# A Nanobody Loop Along the Strand of a LuxR Family Regulator

A single tryptophan sat in the last helix of our target, a few residues ahead of two arginines. The target was a LuxR family transcriptional regulator from Actinomycetes, or possibly one domain of it, and the binder was a nanobody of 123 residues.

Target sequence: MVALAVRPATTDSERGQSRLSRSERVIEVRLTREERMILALLADGYLLDGIARRMCTSNRTLRRRIRGVCDRLGVQTPIQAVAWAARRGLI

Starting nanobody: EVQLVESGGGVVQPGGSLRLSCAASGFPVSSINMYWYRQAAGIERELIASITSGGTIDYVDSVKGRFTISRDNSENTMYLQMNSLRAEDTGLYYCAAIEIIDTPSEVILYEYWGQGTLVTVSS

Modelled complex:
Amino acid sequence: MVALAVRPATTDSERGQSRLSRSERVIEVRLTREERMILALLADGYLLDGIARRMCTSNRTLRRRIRGVCDRLGVQTPIQAVAWAARRGLI
Amino acid sequence: EVQLVESGGGVVQPGGSLRLSCAASGFPVSSINMYWYRQAAGIERELIASITSGGTIDYVDSVKGRFTISRDNSENTMYLQMNSLRAEDTGLYYCAAIEIIDTPSEVILYEYWGQGTLVTVSS
Repeated sequence: MVALAVRPATTDSERGQSRLSRSERVIEVRLTREERMILALLADGYLLDGIARRMCTSNRTLRRRIRGVCDRLGVQTPIQAVAWAARRGLI
Repeated sequence: EVQLVESGGGVVQPGGSLRLSCAASGFPVSSINMYWYRQAAGIERELIASITSGGTIDYVDSVKGRFTISRDNSENTMYLQMNSLRAEDTGLYYCAAIEIIDTPSEVILYEYWGQGTLVTVSS
């Protein structure tokens, strides 16, 4: 499924999502290898402290990275980020 | 440079059939994961069918047995054959392609969308 929140309709959105403009037809997202791994581990059911331990990092650092991924994807929660990635075949 | 163009929409009676086409340029249709979405008025766009680069096909339950996704490499086109159409199939149909580029340092994901083609099922 394409994430509905990746490129919300324009803020001056008189068209209200009826048809896609040229600028809405191409979306680019970049993730580090570490960020992809974090999403894969979340999808496998690891809790945050287990992920942090596996990646040799602190829970604080891990939460910061997860927030950064969510912000870049335009989603609110880690589960939404996992769903976003799974639907695209990224994980 | 990469473009997806849908066609084949129209008005059809309940029980009828349509075949949608998604003509691609800028990449081979066999090299990338491709998708069909639809959007009814007032509803969020929903995924209805997918085909991976490896040829694995999946459908949502509401279209299983009625819709068939396929691709033709010689025409560089993906298709959606829609049979036994119902009023609730009315909507704007989009094709999408997702390209994943894996490098040593990062993963880059591109989403490409067509403009949509309208399907109206009414008596």

Every structure and binding outcome here was predicted by a model, not measured. Nanobody residues were numbered sequentially, without an antibody numbering scheme.

At the start, the nanobody's third binding loop, CDR3, lay alongside the target strand running from Val26 to Thr32. Binder residues Val107, Leu109 and Glu111 made backbone hydrogen bonds with target Leu31, Val29 and Ile27, respectively. Nearby target helices presented Arg33, Arg36, Arg88 and that tryptophan, Trp84.

A script chose the substitutions. Each mutant was built on, and compared with, the best design so far, which I call the baseline.

## The strand and its flanking helices

The first mutant changed binder Ile108 to Leu and Tyr112 to Phe. Ile108 had rested against target Glu28 and Arg30, and Tyr112 against target Val26. Compared with the baseline, its predicted binding was far worse. The model could no longer place the nanobody reliably. Isoleucine's branching near the backbone favors strands and may have mattered, but the tyrosine hydroxyl was lost at the same time.

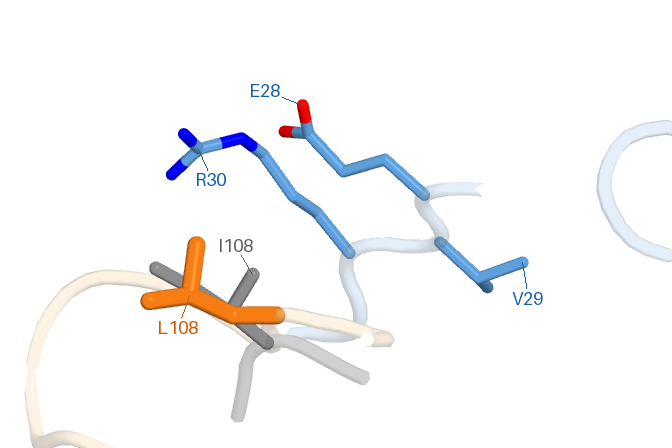
Binder Ile108 to Leu, overlaid on the earlier pose, with the old side chain gray, the new one orange, and target Glu28, Val29 and Arg30 blue. Throughout, dashed lines are the polar contacts of just the one model drawn; the discussion ignores those that don't recur across predictions.

Next came Asp102 to Glu, lengthening a CDR3 acid that had formed a salt bridge with target Arg36. Given this substitution, the model expected essentially unaltered binding, and the baseline stayed. The nanobody shifted, and Glu102 paired with both Arg33 and Arg36. Keeping the charge apparently sufficed, and the extra bridge brought no evident benefit.

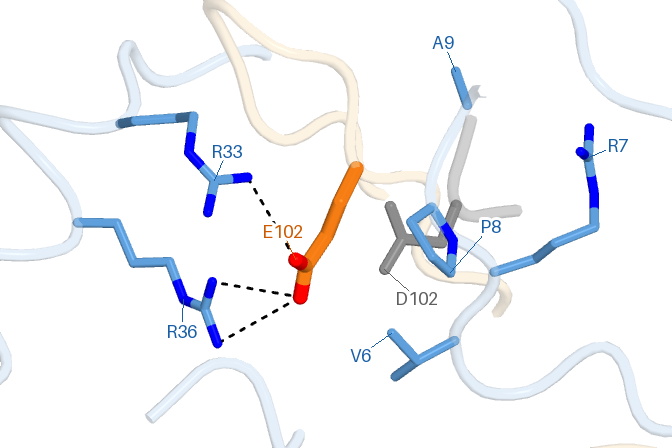
Binder Asp102 to Glu near target Arg33 and Arg36, with the old binder overlaid on the new pose.

The third mutant combined Ile98 to Arg, Val107 to Tyr and Leu109 to Gln. On the target, Ile98 had touched Arg88, Val107 had touched Arg36 and Leu90, and Leu109 had touched Trp84 and Arg88. Modeling suggested that the binder lost much of its affinity. No dependable complex emerged. Charge repulsion at 98, crowding at 107 and lost hydrophobic contact at 109 were all plausible causes.

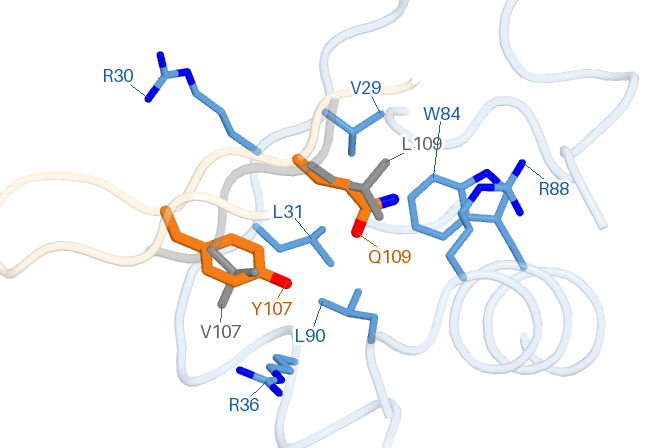
Binder Val107 to Tyr and Leu109 to Gln, overlaid on the earlier pose near target Arg36, Trp84, Arg88 and Leu90.

Another mutant carried Ile100 to Leu, Ser105 to Thr and Tyr112 to Gln. Ile100 had leaned on target Gly89 and Leu90, Ser105 had bonded to the backbone of target Arg33, and Tyr112 had covered target Val26. Per the model, the combination probably lowered affinity. The latter two contacts survived, but Leu100 reached only Leu90, and the nanobody moved so that its Ile98 traded target Arg88 for Leu4. Poorer packing near the target's C-terminus may have contributed.

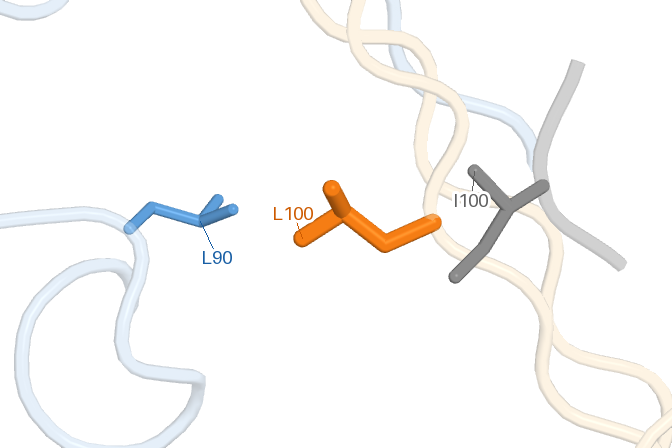
Binder Ile100 to Leu beside target Leu90, with the old binder overlaid on the new pose.

Ser105 to Thr was then tried alone, at the backbone bond to target Arg33. With it applied, predicted binding was roughly maintained, and the substitution was not kept. The bond persisted, presumably because it needed no particular side chain. That pointed to positions 100 or 112 in the preceding loss.

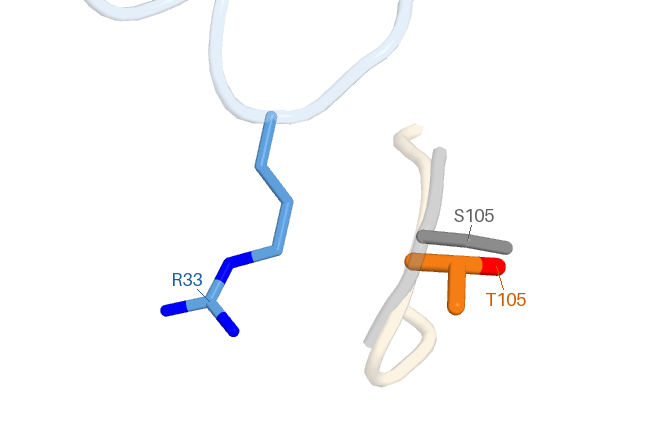
Binder Ser105 to Thr beside target Arg33.

## Around Trp84 and Arg88

Leu109 to Lys put a positive charge where the binder's leucine had nestled against target Trp84 and Arg88. Set against the baseline, its modeled binding was judged far worse. No trustworthy bound arrangement remained. A charged amine probably fitted poorly in a largely hydrophobic spot, especially beside an arginine.

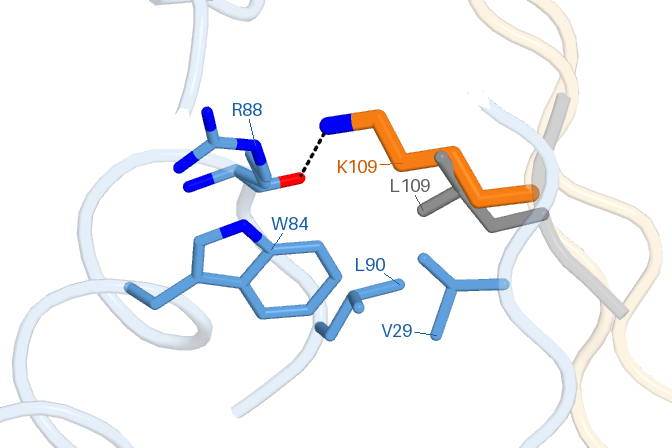
Binder Leu109 to Lys among target Val29, Trp84, Arg88 and Leu90.

The next mutant joined Ile98 to Val, Ser105 to Phe and Glu111 to Leu. Ile98 had touched target Arg88, Glu111 had formed a salt bridge with it, and Ser105 had held the backbone of target Arg33. Given these substitutions, the model expected diminished binding. Val98 and Phe105 preserved their contacts. Leu111 kept its backbone bond and met target Trp84, but the salt bridge vanished, as did binder Leu109's contact with Arg88. Losing the acid seemed the likeliest cost.

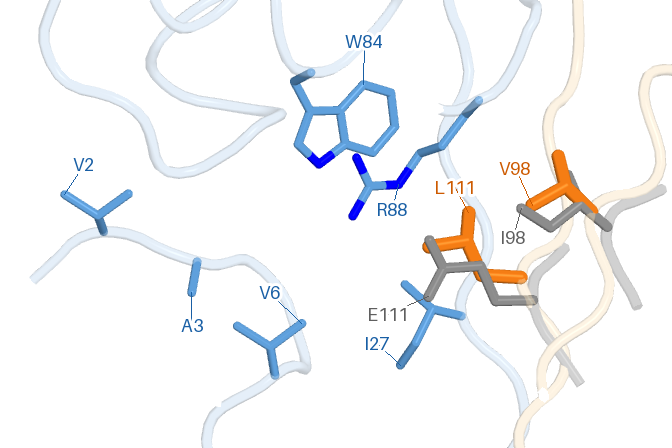
Binder Glu111 to Leu and Ile98 to Val near target Ile27, Trp84 and Arg88.

Then came Ile98 to Thr, Tyr110 to Asp and Glu111 to Tyr. Ile98 and Glu111 had both engaged target Arg88, while Tyr110 had lain against target Glu28. Modeling suggested a large loss of affinity. The binder's position became uncertain. Removing an acid beside an arginine while adding one beside a glutamate could have hurt twice over.

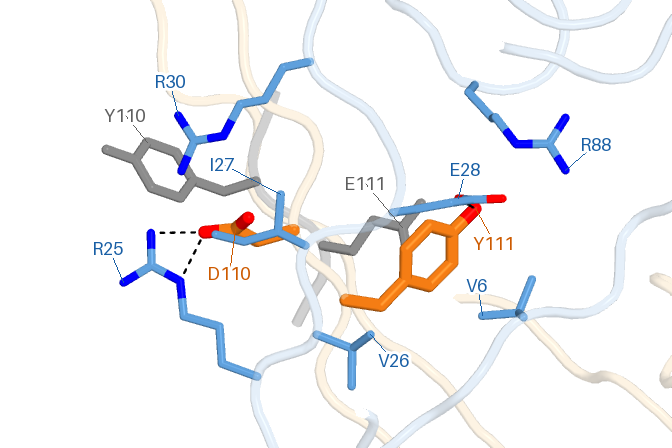
Binder Glu111 to Tyr and Tyr110 to Asp near target Ile27, Glu28 and Arg88.

## Around Arg36

Asp102 to Gly removed the binder side chain that had paired with target Arg36. Per the model, this probably lowered affinity sharply. It found no convincing way to dock the mutant. Since glutamate had been tolerated, the missing charge was a likely cause, although glycine may also have loosened the loop.

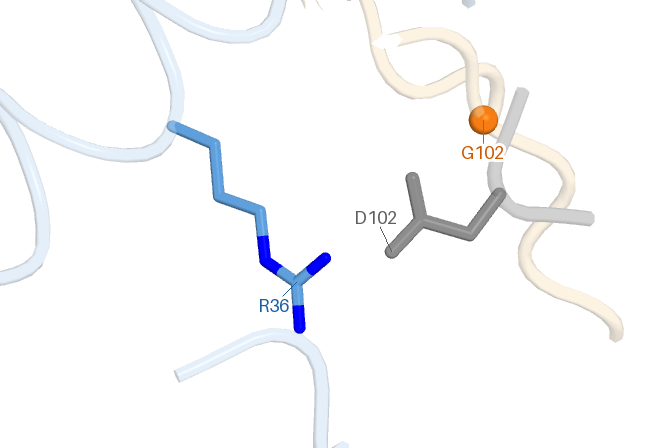
Binder Asp102 to Gly, overlaid on the earlier pose beside target Arg36.

Val107 to Trp and Ile108 to Tyr enlarged two neighbors in CDR3. The valine had sat against target Arg36 and Leu90, and the isoleucine against target Glu28 and Arg30. With both applied, predicted binding was greatly reduced. The complex was too uncertain to read contacts from. The rings may have been too bulky for the strands to pair closely.

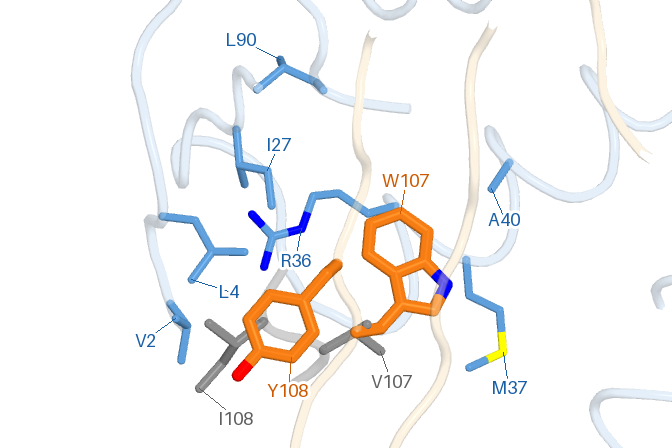
Binder Val107 to Trp and Ile108 to Tyr near target Arg36, Met37, Ala40 and Leu90.

## Both faces of the paired strands

The following mutant carried Ile98 to Thr, Ser105 to Pro and Glu111 to Tyr, replacing two partners of target Arg88 and the backbone partner of target Arg33. Its computed binding was judged worse than the baseline's. In a shifted complex, Pro105 kept its bond, but Thr98 only grazed Arg88. Tyr111 offered Arg88 a hydrogen bond in place of the salt bridge, and its backbone partner changed from target Ile27 to Val26. Binder residues 107, 110 and 112 each lost a contact, suggesting a disturbed strand pairing that new contacts elsewhere did not repay.

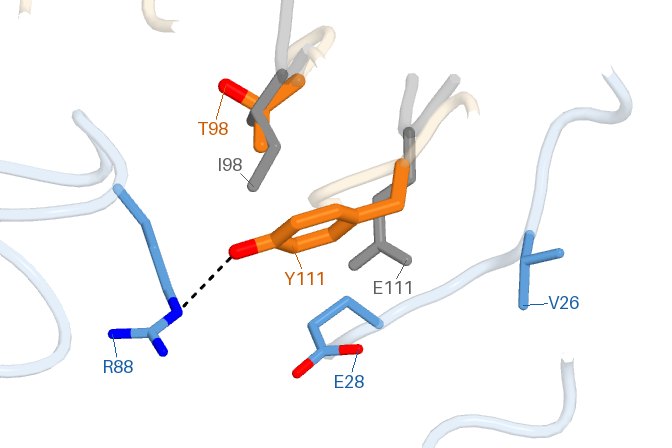
Binder Glu111 to Tyr and Ile98 to Thr near target Val26, Glu28 and Arg88, with the old binder overlaid on the new pose.

Ile98 to Tyr and Ile108 to Thr altered one isoleucine touching target Arg88 and another touching target Glu28 and Arg30. Given the pair, the model expected weaker binding. Both new residues kept those partners, and binder Tyr110 gained a hydrogen bond to Glu28, but binder Val107 parted from target Leu90. That lost hydrophobic contact may have contributed, though neither substitution could be singled out.

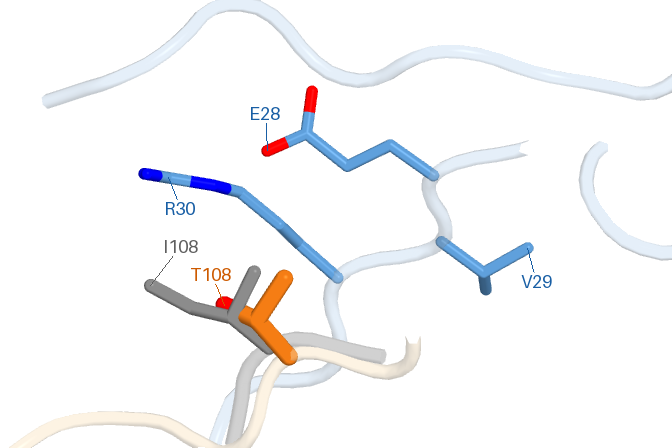
Binder Ile108 to Thr beside target Glu28, Val29 and Arg30.

Leu109 to Trp came with Tyr110 to Gln. The leucine had contacted target Trp84 and Arg88, and the tyrosine target Glu28. Modeling suggested that the binder retained about the same affinity, so the baseline stood. Trp109 kept the old contacts and added target Val6 and Leu90, while Gln110 hydrogen bonded to Glu28. As the nanobody shifted, however, its Ile98 left Arg88 and its Val107 left Leu90. Gains and losses may have cancelled.

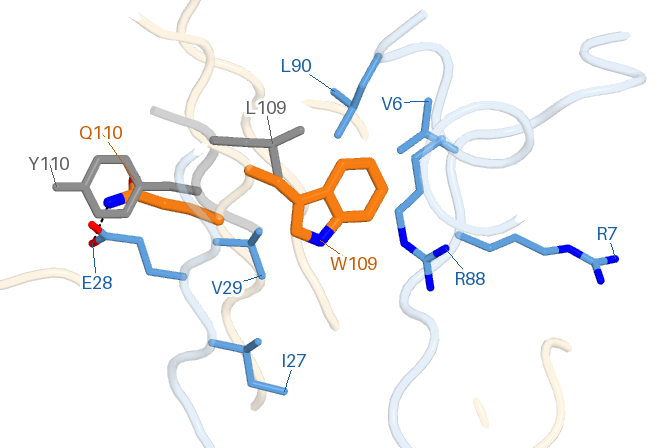
Binder Leu109 to Trp and Tyr110 to Gln near target Val6, Glu28, Arg88 and Leu90.

Another mutant paired Ser105 to Pro with Glu111 to Leu. The serine had bonded to target Arg33, and the glutamate to target Ile27 and Arg88. Per the model, affinity probably fell steeply. No reliable placement was found. A stiffer loop and a missing salt bridge may have compounded each other, since each substitution had appeared in a mutant with a milder loss.

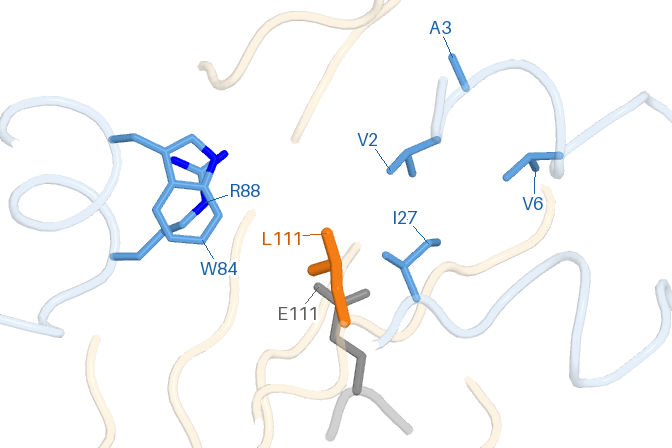
Binder Glu111 to Leu near target Ile27, Trp84 and Arg88.

## The first half of CDR3, and CDR1

With the starting design still the baseline, Ile98 to Thr was combined with Asp102 to Glu. The old residues had contacted target Arg88 and Arg36, respectively. With both applied, predicted binding was enhanced, and this mutant became the baseline. Both contacts persisted, and the binder's framework residue Tyr37 gained a hydrogen bond to Arg88. Because Glu102 alone had changed little, the smaller residue at 98 probably helped, alone or with Glu102, perhaps by giving Arg88 room. The earlier losses with Thr98 had both also lacked Glu111.

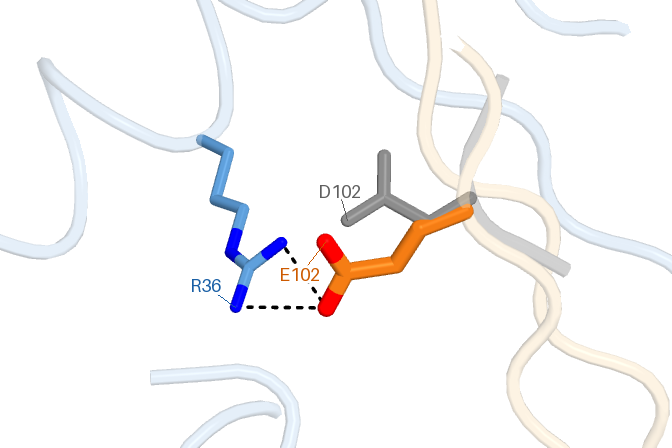
Binder Asp102 to Glu beside target Arg36.

On that baseline, Thr98 to Val exchanged a hydroxyl for a methyl group in the side chain touching target Arg88. Its predicted binding was judged better, and valine was carried forward. Val98 still met Arg88, while the backbone of binder Pro104 gained a hydrogen bond to target Arg33. A small, nonpolar side chain may have best suited the hydrocarbon stem of Arg88.

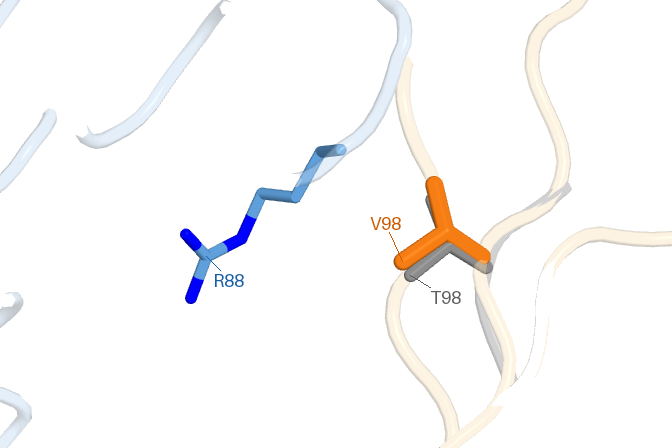
Binder Thr98 to Val beside target Arg88.

Ser30 to Asn and Ile32 to Tyr, both in the binder's CDR1 loop, were tried with Ser105 to Thr. Neither CDR1 residue had touched the target consistently, while Ser105 had bonded to target Arg33. Given all three, the model expected improved binding, and they were kept. Asn30 and Tyr32 made no lasting contact either, Thr105 retained the backbone bond, and the binder's framework Leu92 newly met target Gln17. These contacts did not clearly explain the gain.

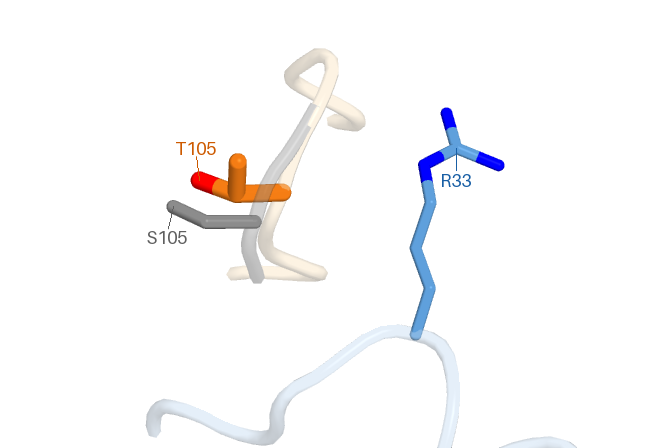
Binder Ser105 to Thr next to target Arg33.

## The whole interface

That last mutant was the best overall, with far better predicted binding than the start and a confidently modeled interface. It carried Asn30, Tyr32, Val98, Glu102 and Thr105.

Final nanobody: EVQLVESGGGVVQPGGSLRLSCAASGFPVNSYNMYWYRQAAGIERELIASITSGGTIDYVDSVKGRFTISRDNSENTMYLQMNSLRAEDTGLYYCAAVEIIETPTEVILYEYWGQGTLVTVSS

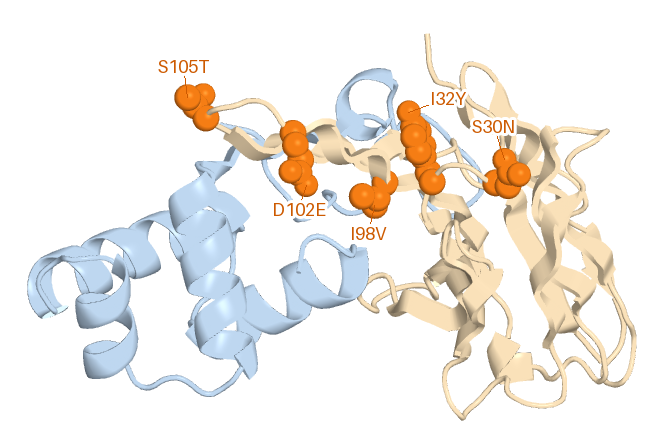
The final complex, with the target pale blue, the binder pale orange, and side chains that differ from the start as orange spheres.

So what did this target want? The predictions favored a CDR3 paired with the target strand through the backbones of binder residues 107, 109 and 111, with further backbone bonds from 105 and 113 at either end. Along it, they favored compact, branched Val107 and Ile108, and tyrosine at 112, although these were only ever changed in combination. At 109 they favored a hydrophobic side chain against target Trp84, with leucine retained and tryptophan tolerated alongside Gln110.

Around the strand, they favored acids facing the target's arginines: aspartate or glutamate at 102 for Arg36, and glutamate at 111 for Arg88. With Glu102 present, valine did best at 98, while 105 accepted serine or threonine.

The predictions argued most directly against lysine at 109 and glycine at 102. They also disfavored every combination that put an aromatic ring at 107 or removed the acid at 111.